The target was 5-hydroxyisourate hydrolase.

Target sequence: MAETSKADGGRLTTHVLDTATGKPAAGLSIALYRLDGSARTHLKTVATNADGRCDAALLAGAEFRAGEYELVFAAGDYLRGQGTKLPEPAFLDSVPIRFGMAEAVHYHVPLLISPYGYSTYRGS

Starting minibinder sequence: SRSFRRLMRILAAGGDADLLDEVAREFRGDPDMVERIEDLVVLMRVVAGSPEVVRNIIEYFQRDIRGYWDRMNQ

The predicted pose of the binder on its target:
């Protein structure tokens, strides 16, 4: 059978890459929230490792629940930490990405980031 | 593996995004490899026209993919 294991349920992962340098964005802080109607519940905050990934899946196993979520990437702090001169206020400082996970399968939600633009997508 | 050698040849030749997208299909049984290749495909399409940045991306993904492959074949 292909990738989807019915026994494992869903999983949420991310990967942050710096498109200004072409390198992984290490040490970038990511906050994860669950959205329920007007409520916004903080679940965890982690930082990316040397590969621009998180050491553990953001959600897996019993933690995974289908629903609406938000990842908030601290891009400005990362860019300033790299020595990038940013205006005040920075064009991109806190980058919120809202998305839905409709099924208990793997969702990979990367961020491609520079001082002037970002892209996100659902990876495979 | 024939598929892995093809992947590494595409990277060495400059990482053509369409060829990367095609070769990803040869790894359908390995979702962690597909994830890596498809992230790279998106990157190569986003950063077109930046030779130094493209070189850095290719070098990173060569190391990341080779490292993953070596771990899976231990």
């Amino acid at each position: 059978m292909a990738e989807t294991s019915k026994a494992d349920g869903g999983r949420l992962t991310t990967h942050v890459l710096d498109t200004a340098t072409g390198k992984p964005a290490a040490g970038l802080s990511i906050a994860l929230y669950r959205l329920d109607g007007s409520a916004r519940t903080h679940l965890k905050t982690v930082a990316t490792n040397a590969d621009g990934r998180c050491d553990a899946a953001l959600l897996a196993g019993a933690e995974f629940r289908a629903g609406e979520y938000e990842l908030v990437f601290a891009a400005g702090d990362y860019l300033r930490g790299q020595g990038t001169k940013l205006p005040e206020p920075a064009f991109l400082d806190s980058v919120p990405i809202r998305f839905g996970m409709a099924e208990a399968v793997h969702y990979h939600v990367p961020l491609l980031i520079s001082p002037y633009g970002y892209s996100t997508y659902r990876g495979s | 593996s024939r598929s892995f050698r093809r992947l590494m040849r595409i990277l060495a030749a400059g990482g053509d995004a369409d060829l990367l997208d095609e070769v990803a299909r040869e790894f359908r049984g390995d979702p962690d490899m597909v994830e890596r290749i498809e992230d790279l495909v998106v990157l190569m399409r986003v950063v077109a026209g930046s030779p130094e940045v493209v070189r850095n991306i290719i070098e990173y993904f060569q190391r990341d993919i080779r490292g993953y492959w070596d771990r899976m074949n231990q």

All structures and binding outcomes described here were predicted by computation, and none was measured in an assay.

## Mutant 1

Binder Phe61, which lay in helix 4 against target Leu17, was changed to Leu. The substitution was expected to reduce affinity greatly relative to the starting design. Leu61 kept no stable contact with the target, and neighbouring binder Tyr60 also left target Leu17, suggesting that the aromatic ring was needed to reach this nonpolar patch.

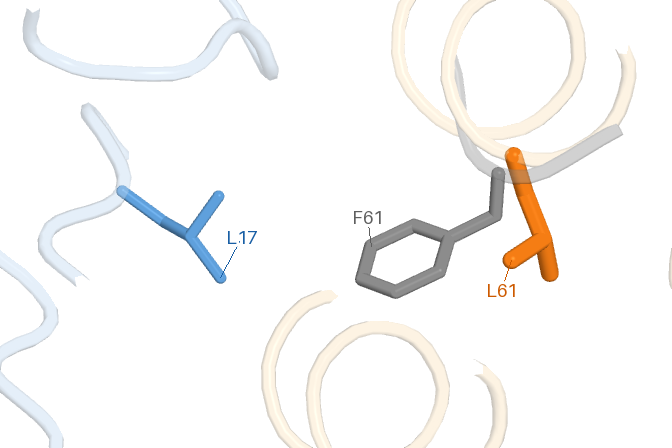
Phe61 to Leu is shown near target Leu17, with the old side chain gray, the new one orange and the target blue. Each close-up shows one of several predicted models, with close polar atoms joined by dashes; a bond that most other predictions lack is treated as absent in the text.

## Mutant 2

Arg36 to Leu and Glu38 to Val were combined in binder helix 3. Arg36 had sat near the like-charged target Arg53, and Glu38 had hydrogen-bonded to target Ser124. A large reduction in affinity was expected, and the complex could not be modelled reliably. Valine cannot make the side-chain hydrogen bond, a loss that may have outweighed any relief of charge repulsion.

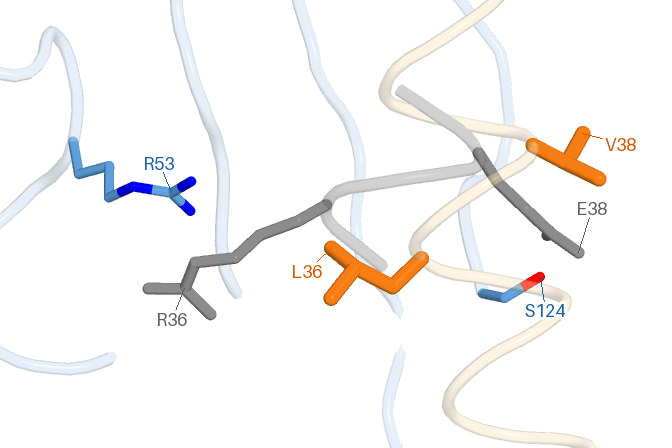
Glu38 to Val and Arg36 to Leu are overlaid on the earlier design's pose, beside target Arg53 and Ser124.

## Mutant 3

Binder Asp39 to Ser was paired with Phe61 to Leu. Asp39, in helix 3, had hydrogen-bonded to target His108 and Tyr121, while Phe61 had touched target Leu17. The pair was expected to reduce affinity sharply. No dependable binding mode emerged. Serine may be too short for those bonds, but Leu61 had been very costly on its own.

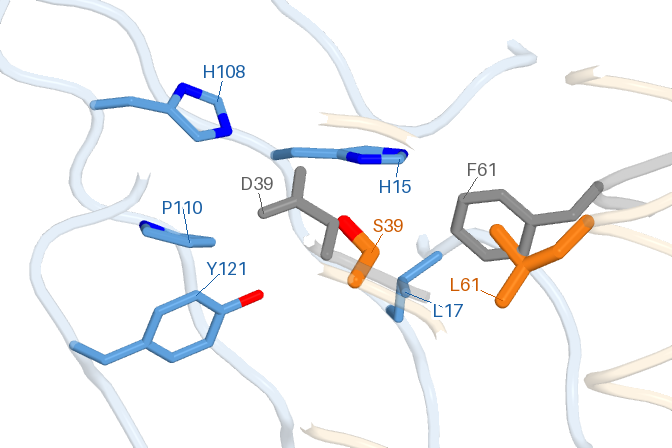
Asp39 to Ser and Phe61 to Leu appear with target His15, Leu17, His108, Pro110 and Tyr121.

## Mutant 4

This mutant carried Asp39 to Asn, at the binder's link to target His108 and Tyr121, and Asn56 to Thr. From helix 4, Asn56 had hydrogen-bonded to the backbone of target Thr21 and rested against Gly22 and Lys23 in the same loop. Predicted affinity was greatly reduced, and the binder's placement was uncertain. Removing a charge and shortening a polar side chain may have loosened both helices.

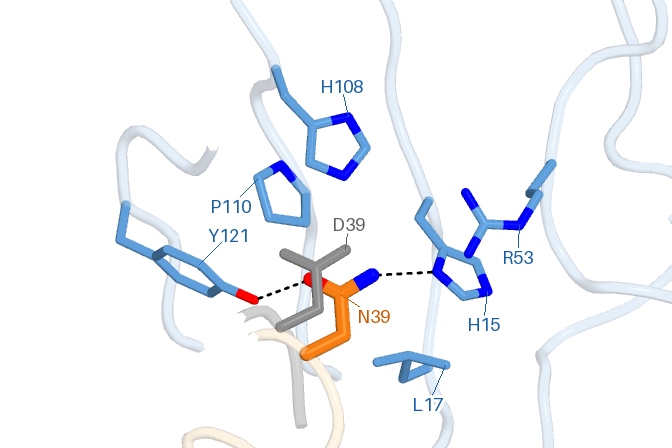
Asp39 to Asn is shown among target residues including His15, His108 and Tyr121.

## Mutant 5

The binder received Glu38 to Trp and Tyr60 to Arg. Glu38 had bonded to target Ser124. Tyr60, in helix 4, had nestled against target His15, Leu17 and Pro24, with hydrogen bonds to His15 and the Asp51 backbone. The substitutions were expected to reduce affinity severely. No trustworthy complex was obtained, but arginine plausibly fitted the ring's site poorly, and the bulk of tryptophan may have added to the cost.

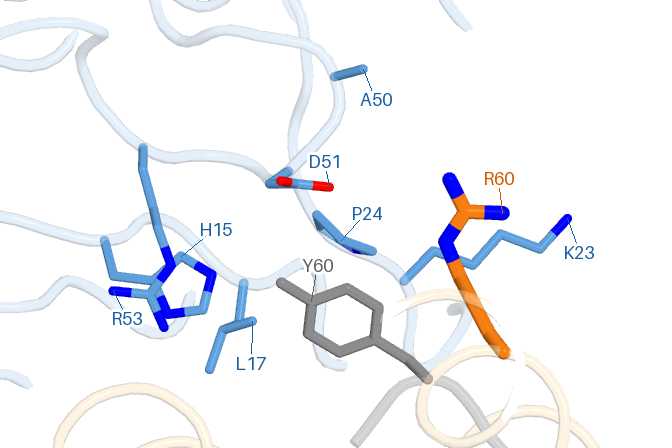
Tyr60 to Arg is shown with nearby target residues, including His15, Leu17, Pro24 and Asp51.

## Mutant 6

Asp39 to Asn was combined with Asn56 to Gln, altering the binder residues that engaged target His108 and Tyr121 and the target's Thr21 loop, respectively. Expected affinity fell far below that of the running best. Asn39 bonded to target His15 and Tyr121 but not His108, Gln56 only grazed the loop, and binder Ile57 lost its backbone hydrogen bond to target Gly22. The longer glutamine may have displaced the loop, although the missing charge could also have mattered.

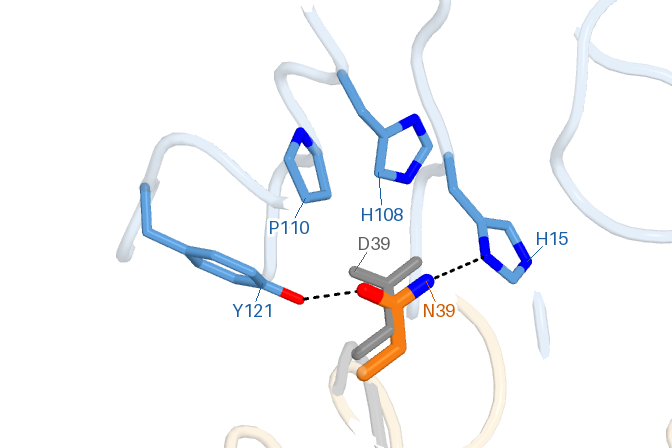
Asp39 to Asn is drawn with target His15, His108, Pro110 and Tyr121.

## Mutant 7

The binder substitutions were Glu35 to Gln and Asn56 to Asp. Glu35, in helix 3, had formed a salt bridge with target Arg53 and leaned on His108, while Asn56 had bonded to the target Thr21 backbone. Together they were expected to reduce affinity strongly, and the binding geometry was unresolved. Glutamine cannot keep the salt bridge, and aspartate cannot ordinarily donate a hydrogen bond to a backbone carbonyl, so either might have contributed.

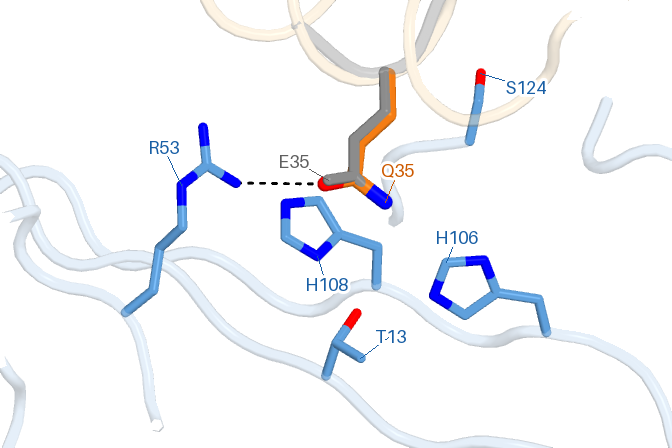
Glu35 to Gln is shown near target Arg53, His106 and His108.

## Mutant 8

Val42 to Ala trimmed a residue of binder helix 3 that touched target Tyr121. It was expected to enhance affinity, and this mutant replaced the starting design as the running best. Ala42 still met Tyr121, while binder Asp39 gained a hydrogen bond to target His15 and binder Glu38 gained one to the target Ser124 backbone. The smaller, helix-favouring residue probably let the helix settle better, despite some lost packing on target Leu17 and Leu112.

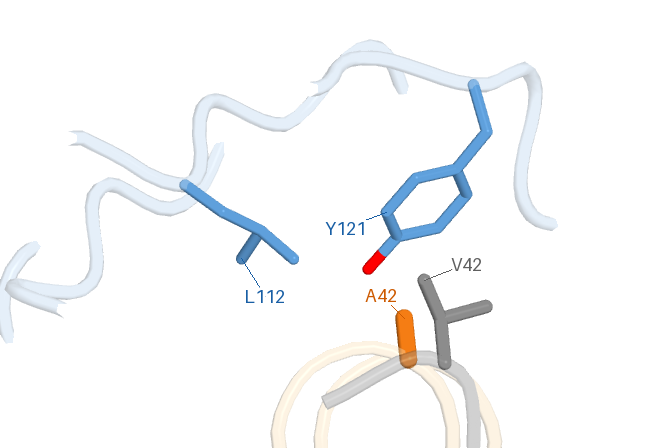
Val42 to Ala is shown beside target Leu112 and Tyr121.

## Mutant 9

Asp39 to Lys and Phe61 to Tyr were added to the Ala42 binder. Asp39 had bonded to target His15, His108 and Tyr121, and Phe61 had covered target His15 and Leu17. A steep reduction in affinity was predicted, with no credible arrangement of the complex. Lysine replaced a short hydrogen-bond acceptor with a long, positive donor, probably disrupting the network, and the tyrosine hydroxyl may also have fitted badly.

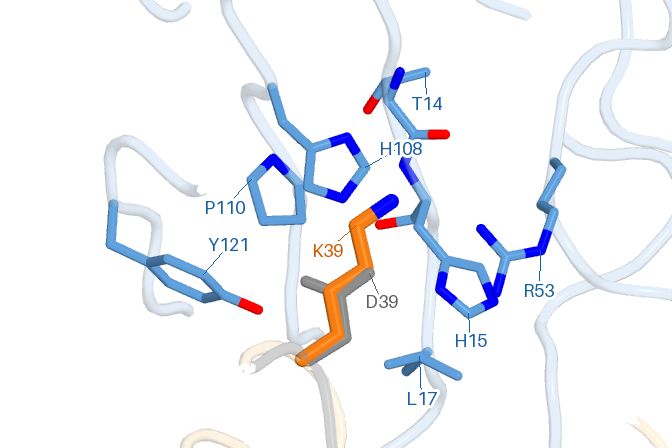
Asp39 to Lys is overlaid on the earlier design's pose, near target His15, His108 and Tyr121.

## Mutant 10

Binder Tyr60 to Lys was made alone. The tyrosine had lain against target His15, Pro24 and Asp51, hydrogen-bonding to His15 and the Asp51 backbone. This substitution was expected to reduce affinity greatly. The binder could not be positioned with confidence, and a flexible cation presumably replaced neither the flat ring nor its hydroxyl.

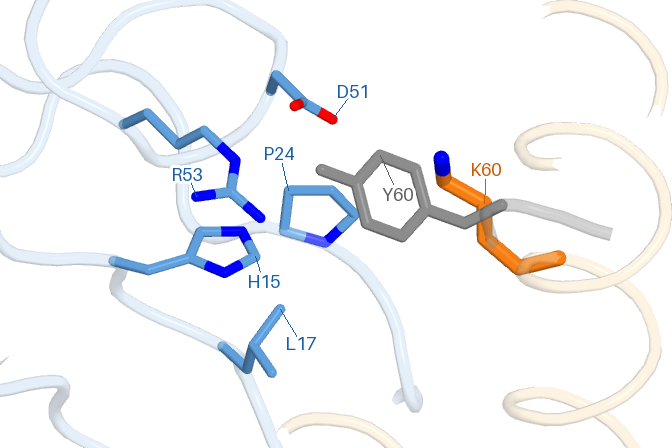
Tyr60 to Lys appears with target His15, Leu17, Pro24, Asp51 and Arg53.

## Mutant 11

Binder Glu35 to Asp accompanied Val53 to Lys. Glu35 had paired with target Arg53 and hydrogen-bonded to His106 and His108, while Val53, in helix 4, had touched target Thr21. The combination was expected to enhance affinity and became the running best. Asp35 kept the His106 bond and packing against His108 but gave up the salt bridge. Lys53 spanned target Ala20 and Thr21, and binder Pro31, Asp39 and Leu43 gained packing on target His106, Pro110 and Gly22, respectively. A closer fit may explain the gain, which could not be assigned to either substitution.

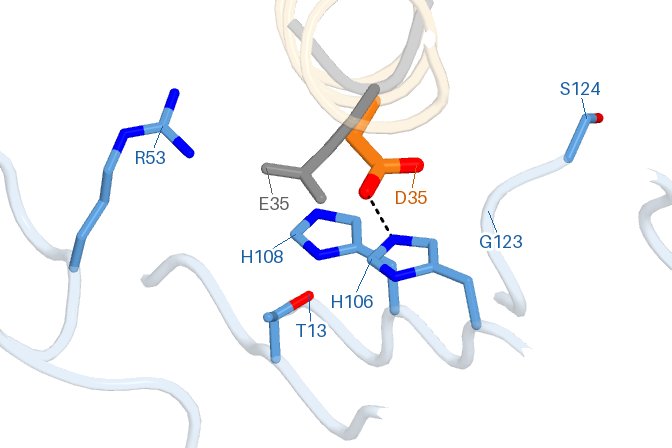
Glu35 to Asp is shown near target Arg53, His106 and His108.

## Mutant 12

Asn56 to Arg replaced the binder residue that bonded to the target Thr21 backbone and touched Gly22 and Lys23. Affinity was expected to be reduced. Arg56 retained the bond and the Lys23 contact but left Gly22, as did binder Leu43, and binder Lys53 traded its packing for a hydrogen bond to the target Ala20 backbone. The loop seemed to fit more snugly against the compact asparagine.

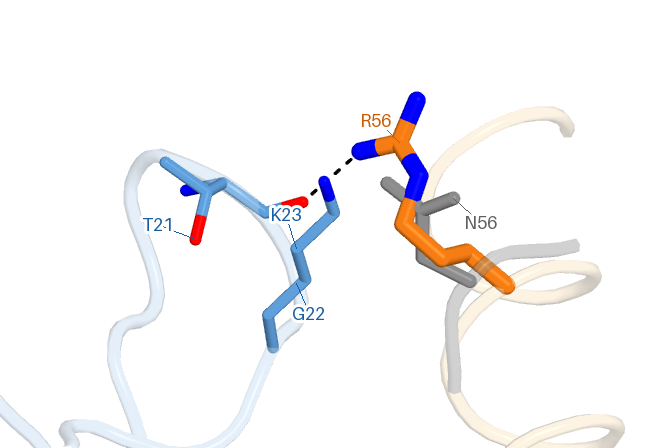
Asn56 to Arg is drawn beside target Thr21, Gly22 and Lys23.

## Mutant 13

Asp30 to Trp altered a binder loop residue with no persistent target contact. The prediction was a large reduction in affinity. Trp30 also stayed unengaged, while binder Leu43 left target Gly22 and binder Lys53 bonded to the target Ala20 backbone. These shifts did not explain the size of the effect, though aspartate may have stabilized the start of helix 3.

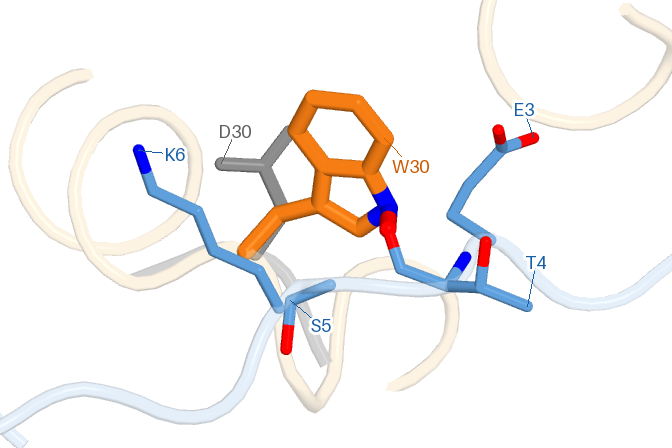
Asp30 to Trp is shown with target Glu3, Thr4, Ser5 and Lys6.

## Mutant 14

Binder Pro31, which rested on target His106 at the start of helix 3, was changed to Tyr. The mutant was expected to have much lower affinity than the running best. Tyr31 still touched His106, but binder Leu43 and Lys53 lost packing on target Gly22 and Thr21, respectively. Proline's value may have lain in shaping the binder's backbone.

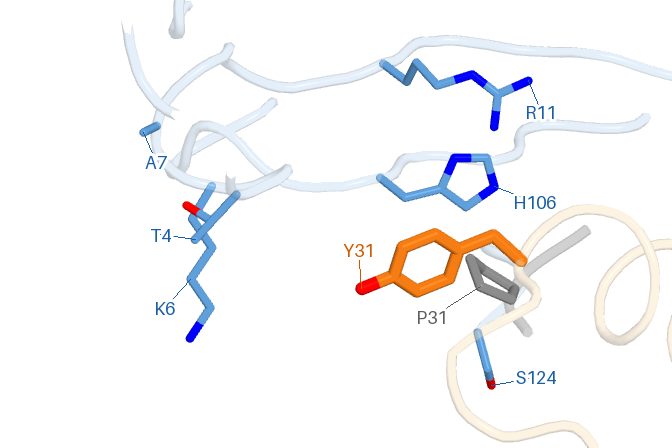
Pro31 to Tyr appears among target residues including Arg11, His106 and Ser124.

## Mutant 15

Arg36 to Tyr and Tyr60 to Val were introduced together in the binder. Arg36 had lain against target Arg53, and Tyr60 had occupied the site formed by target His15, Pro24 and Asp51. They were expected to reduce affinity sharply. Tyr36 still met Arg53, but Val60 reached only Pro24 and made no hydrogen bonds to the target. Loss of the ring and hydroxyl was the likelier cause, consistent with the other replacements of Tyr60.

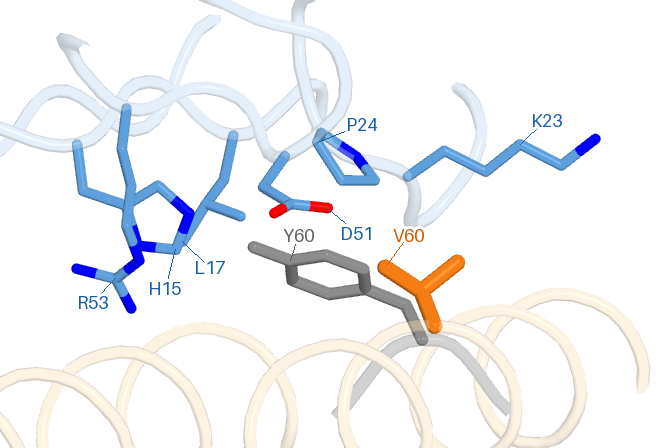
Tyr60 to Val is shown near target His15, Pro24 and Asp51.

## Mutant 16

This mutant combined Asp35 to Asn with Ile57 to Ala. Binder Asp35 had bonded to target His106 and touched His108. Ile57, in helix 4, had packed against target Gly22 and shared a backbone hydrogen bond with it. Enhanced affinity was expected, and both substitutions entered the running best. Asn35 kept only the His108 contact, Ala57 preserved the backbone bond, and binder Lys53 gained a bond to the target Ala20 backbone. Alanine may have given the loop more room, although neither substitution was tested alone.

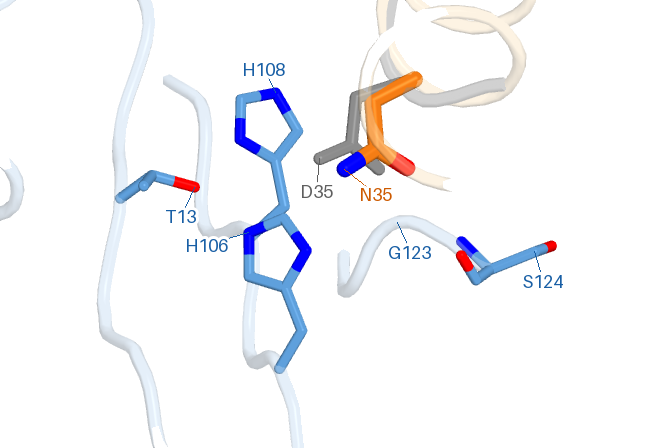
Asp35 to Asn is shown near target Thr13, His106 and His108.

## Mutant 17

Asp32 to Trp and Leu43 to Tyr were made in binder helix 3. Asp32 had formed a salt bridge with target Arg11, and Leu43 had touched target Leu17, Thr19 and Gly22. The pair was expected to reduce affinity greatly. Trp32 spread over target Glu3, Thr4, Arg11, Thr13 and His106, while Tyr43 added hydrogen bonds to the target backbone at Asp18, Gly22 and Lys23. These richer contacts did not account for the outcome, which might reflect the lost salt bridge or crowding.

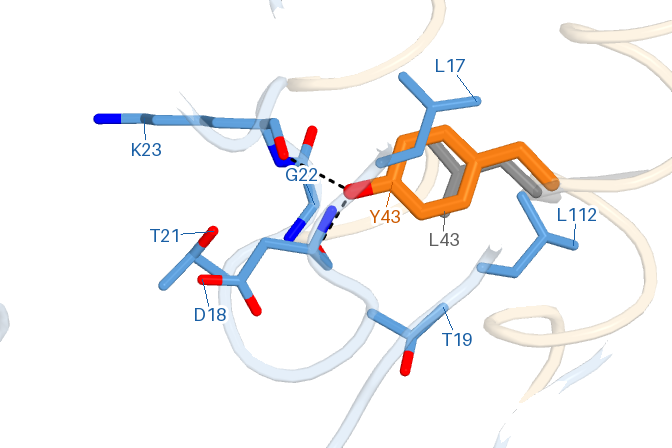
Leu43 to Tyr is drawn with target residues including Leu17, Asp18, Thr19, Gly22 and Lys23.

## Mutant 18

Binder Ala42 to Glu was paired with Asp64 to Asn. Ala42 had touched target Tyr121, and Asp64, in helix 4, had formed a salt bridge with target Arg53 near the like-charged target Asp51. A reduction in affinity was expected. Glu42 still met Tyr121, but Asn64 scarcely reached either former neighbour. Losing the salt bridge may have cost more than removing the repulsion saved, or glutamate may have been too large at position 42.

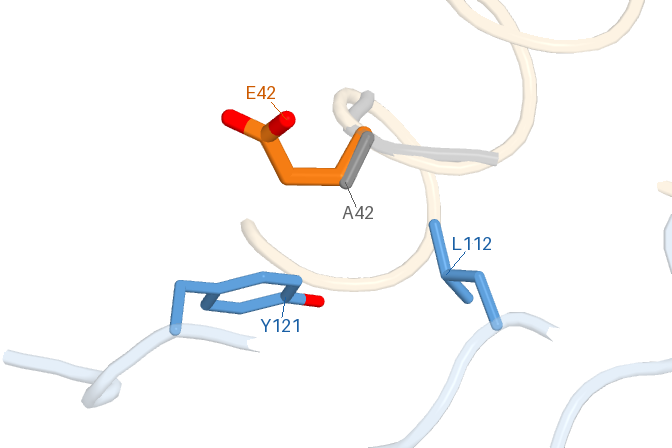
Ala42 to Glu is shown beside target Leu112 and Tyr121.

## Overall design and target preferences

Mutant 16 was the best design overall and was expected to have far higher affinity than the start. It differed by Glu35 to Asn, Val42 to Ala, Val53 to Lys and Ile57 to Ala.

Final sequence: SRSFRRLMRILAAGGDADLLDEVAREFRGDPDMVNRIEDLVALMRVVAGSPEKVRNAIEYFQRDIRGYWDRMNQ

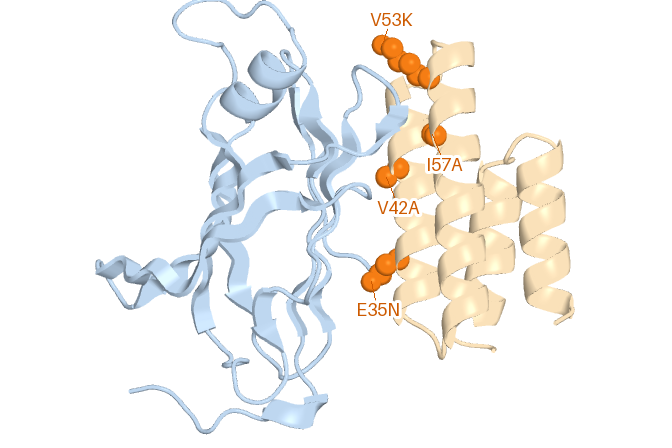
The whole final complex is shown with the target pale blue, the binder pale orange and side chains that differ from the start as orange spheres.

On binder helix 3, the predictions favoured a short acid at position 39, hydrogen-bonded to target His15, His108 and Tyr121, although Asp39 was never varied alone. They also favoured a small residue at 42 against target Tyr121. The best design placed a compact polar residue at 35 on target His108, Glu38 at target Ser124, and aliphatic residues at 43, 46 and 47 around target Thr19.

On helix 4, single substitutions supported Tyr60 against target His15, Pro24 and Asp51, Phe61 against target His15 and Leu17, and Asn56 bonded to the target Thr21 backbone. Binder Lys53 and Ala57, each introduced with another substitution, held the same target loop by its backbone. Acidic binder residues at 32 and 64 flanked the interface, pairing with target Arg11 and Arg53.

The predictions disfavoured removing the aromatic rings at binder positions 60 and 61, lengthening Asn56, and placing bulky aromatics at 30 or 31. Combinations that removed the acids at 32, 38, 39 or 64 also fared poorly, even when larger side chains touched more of the target.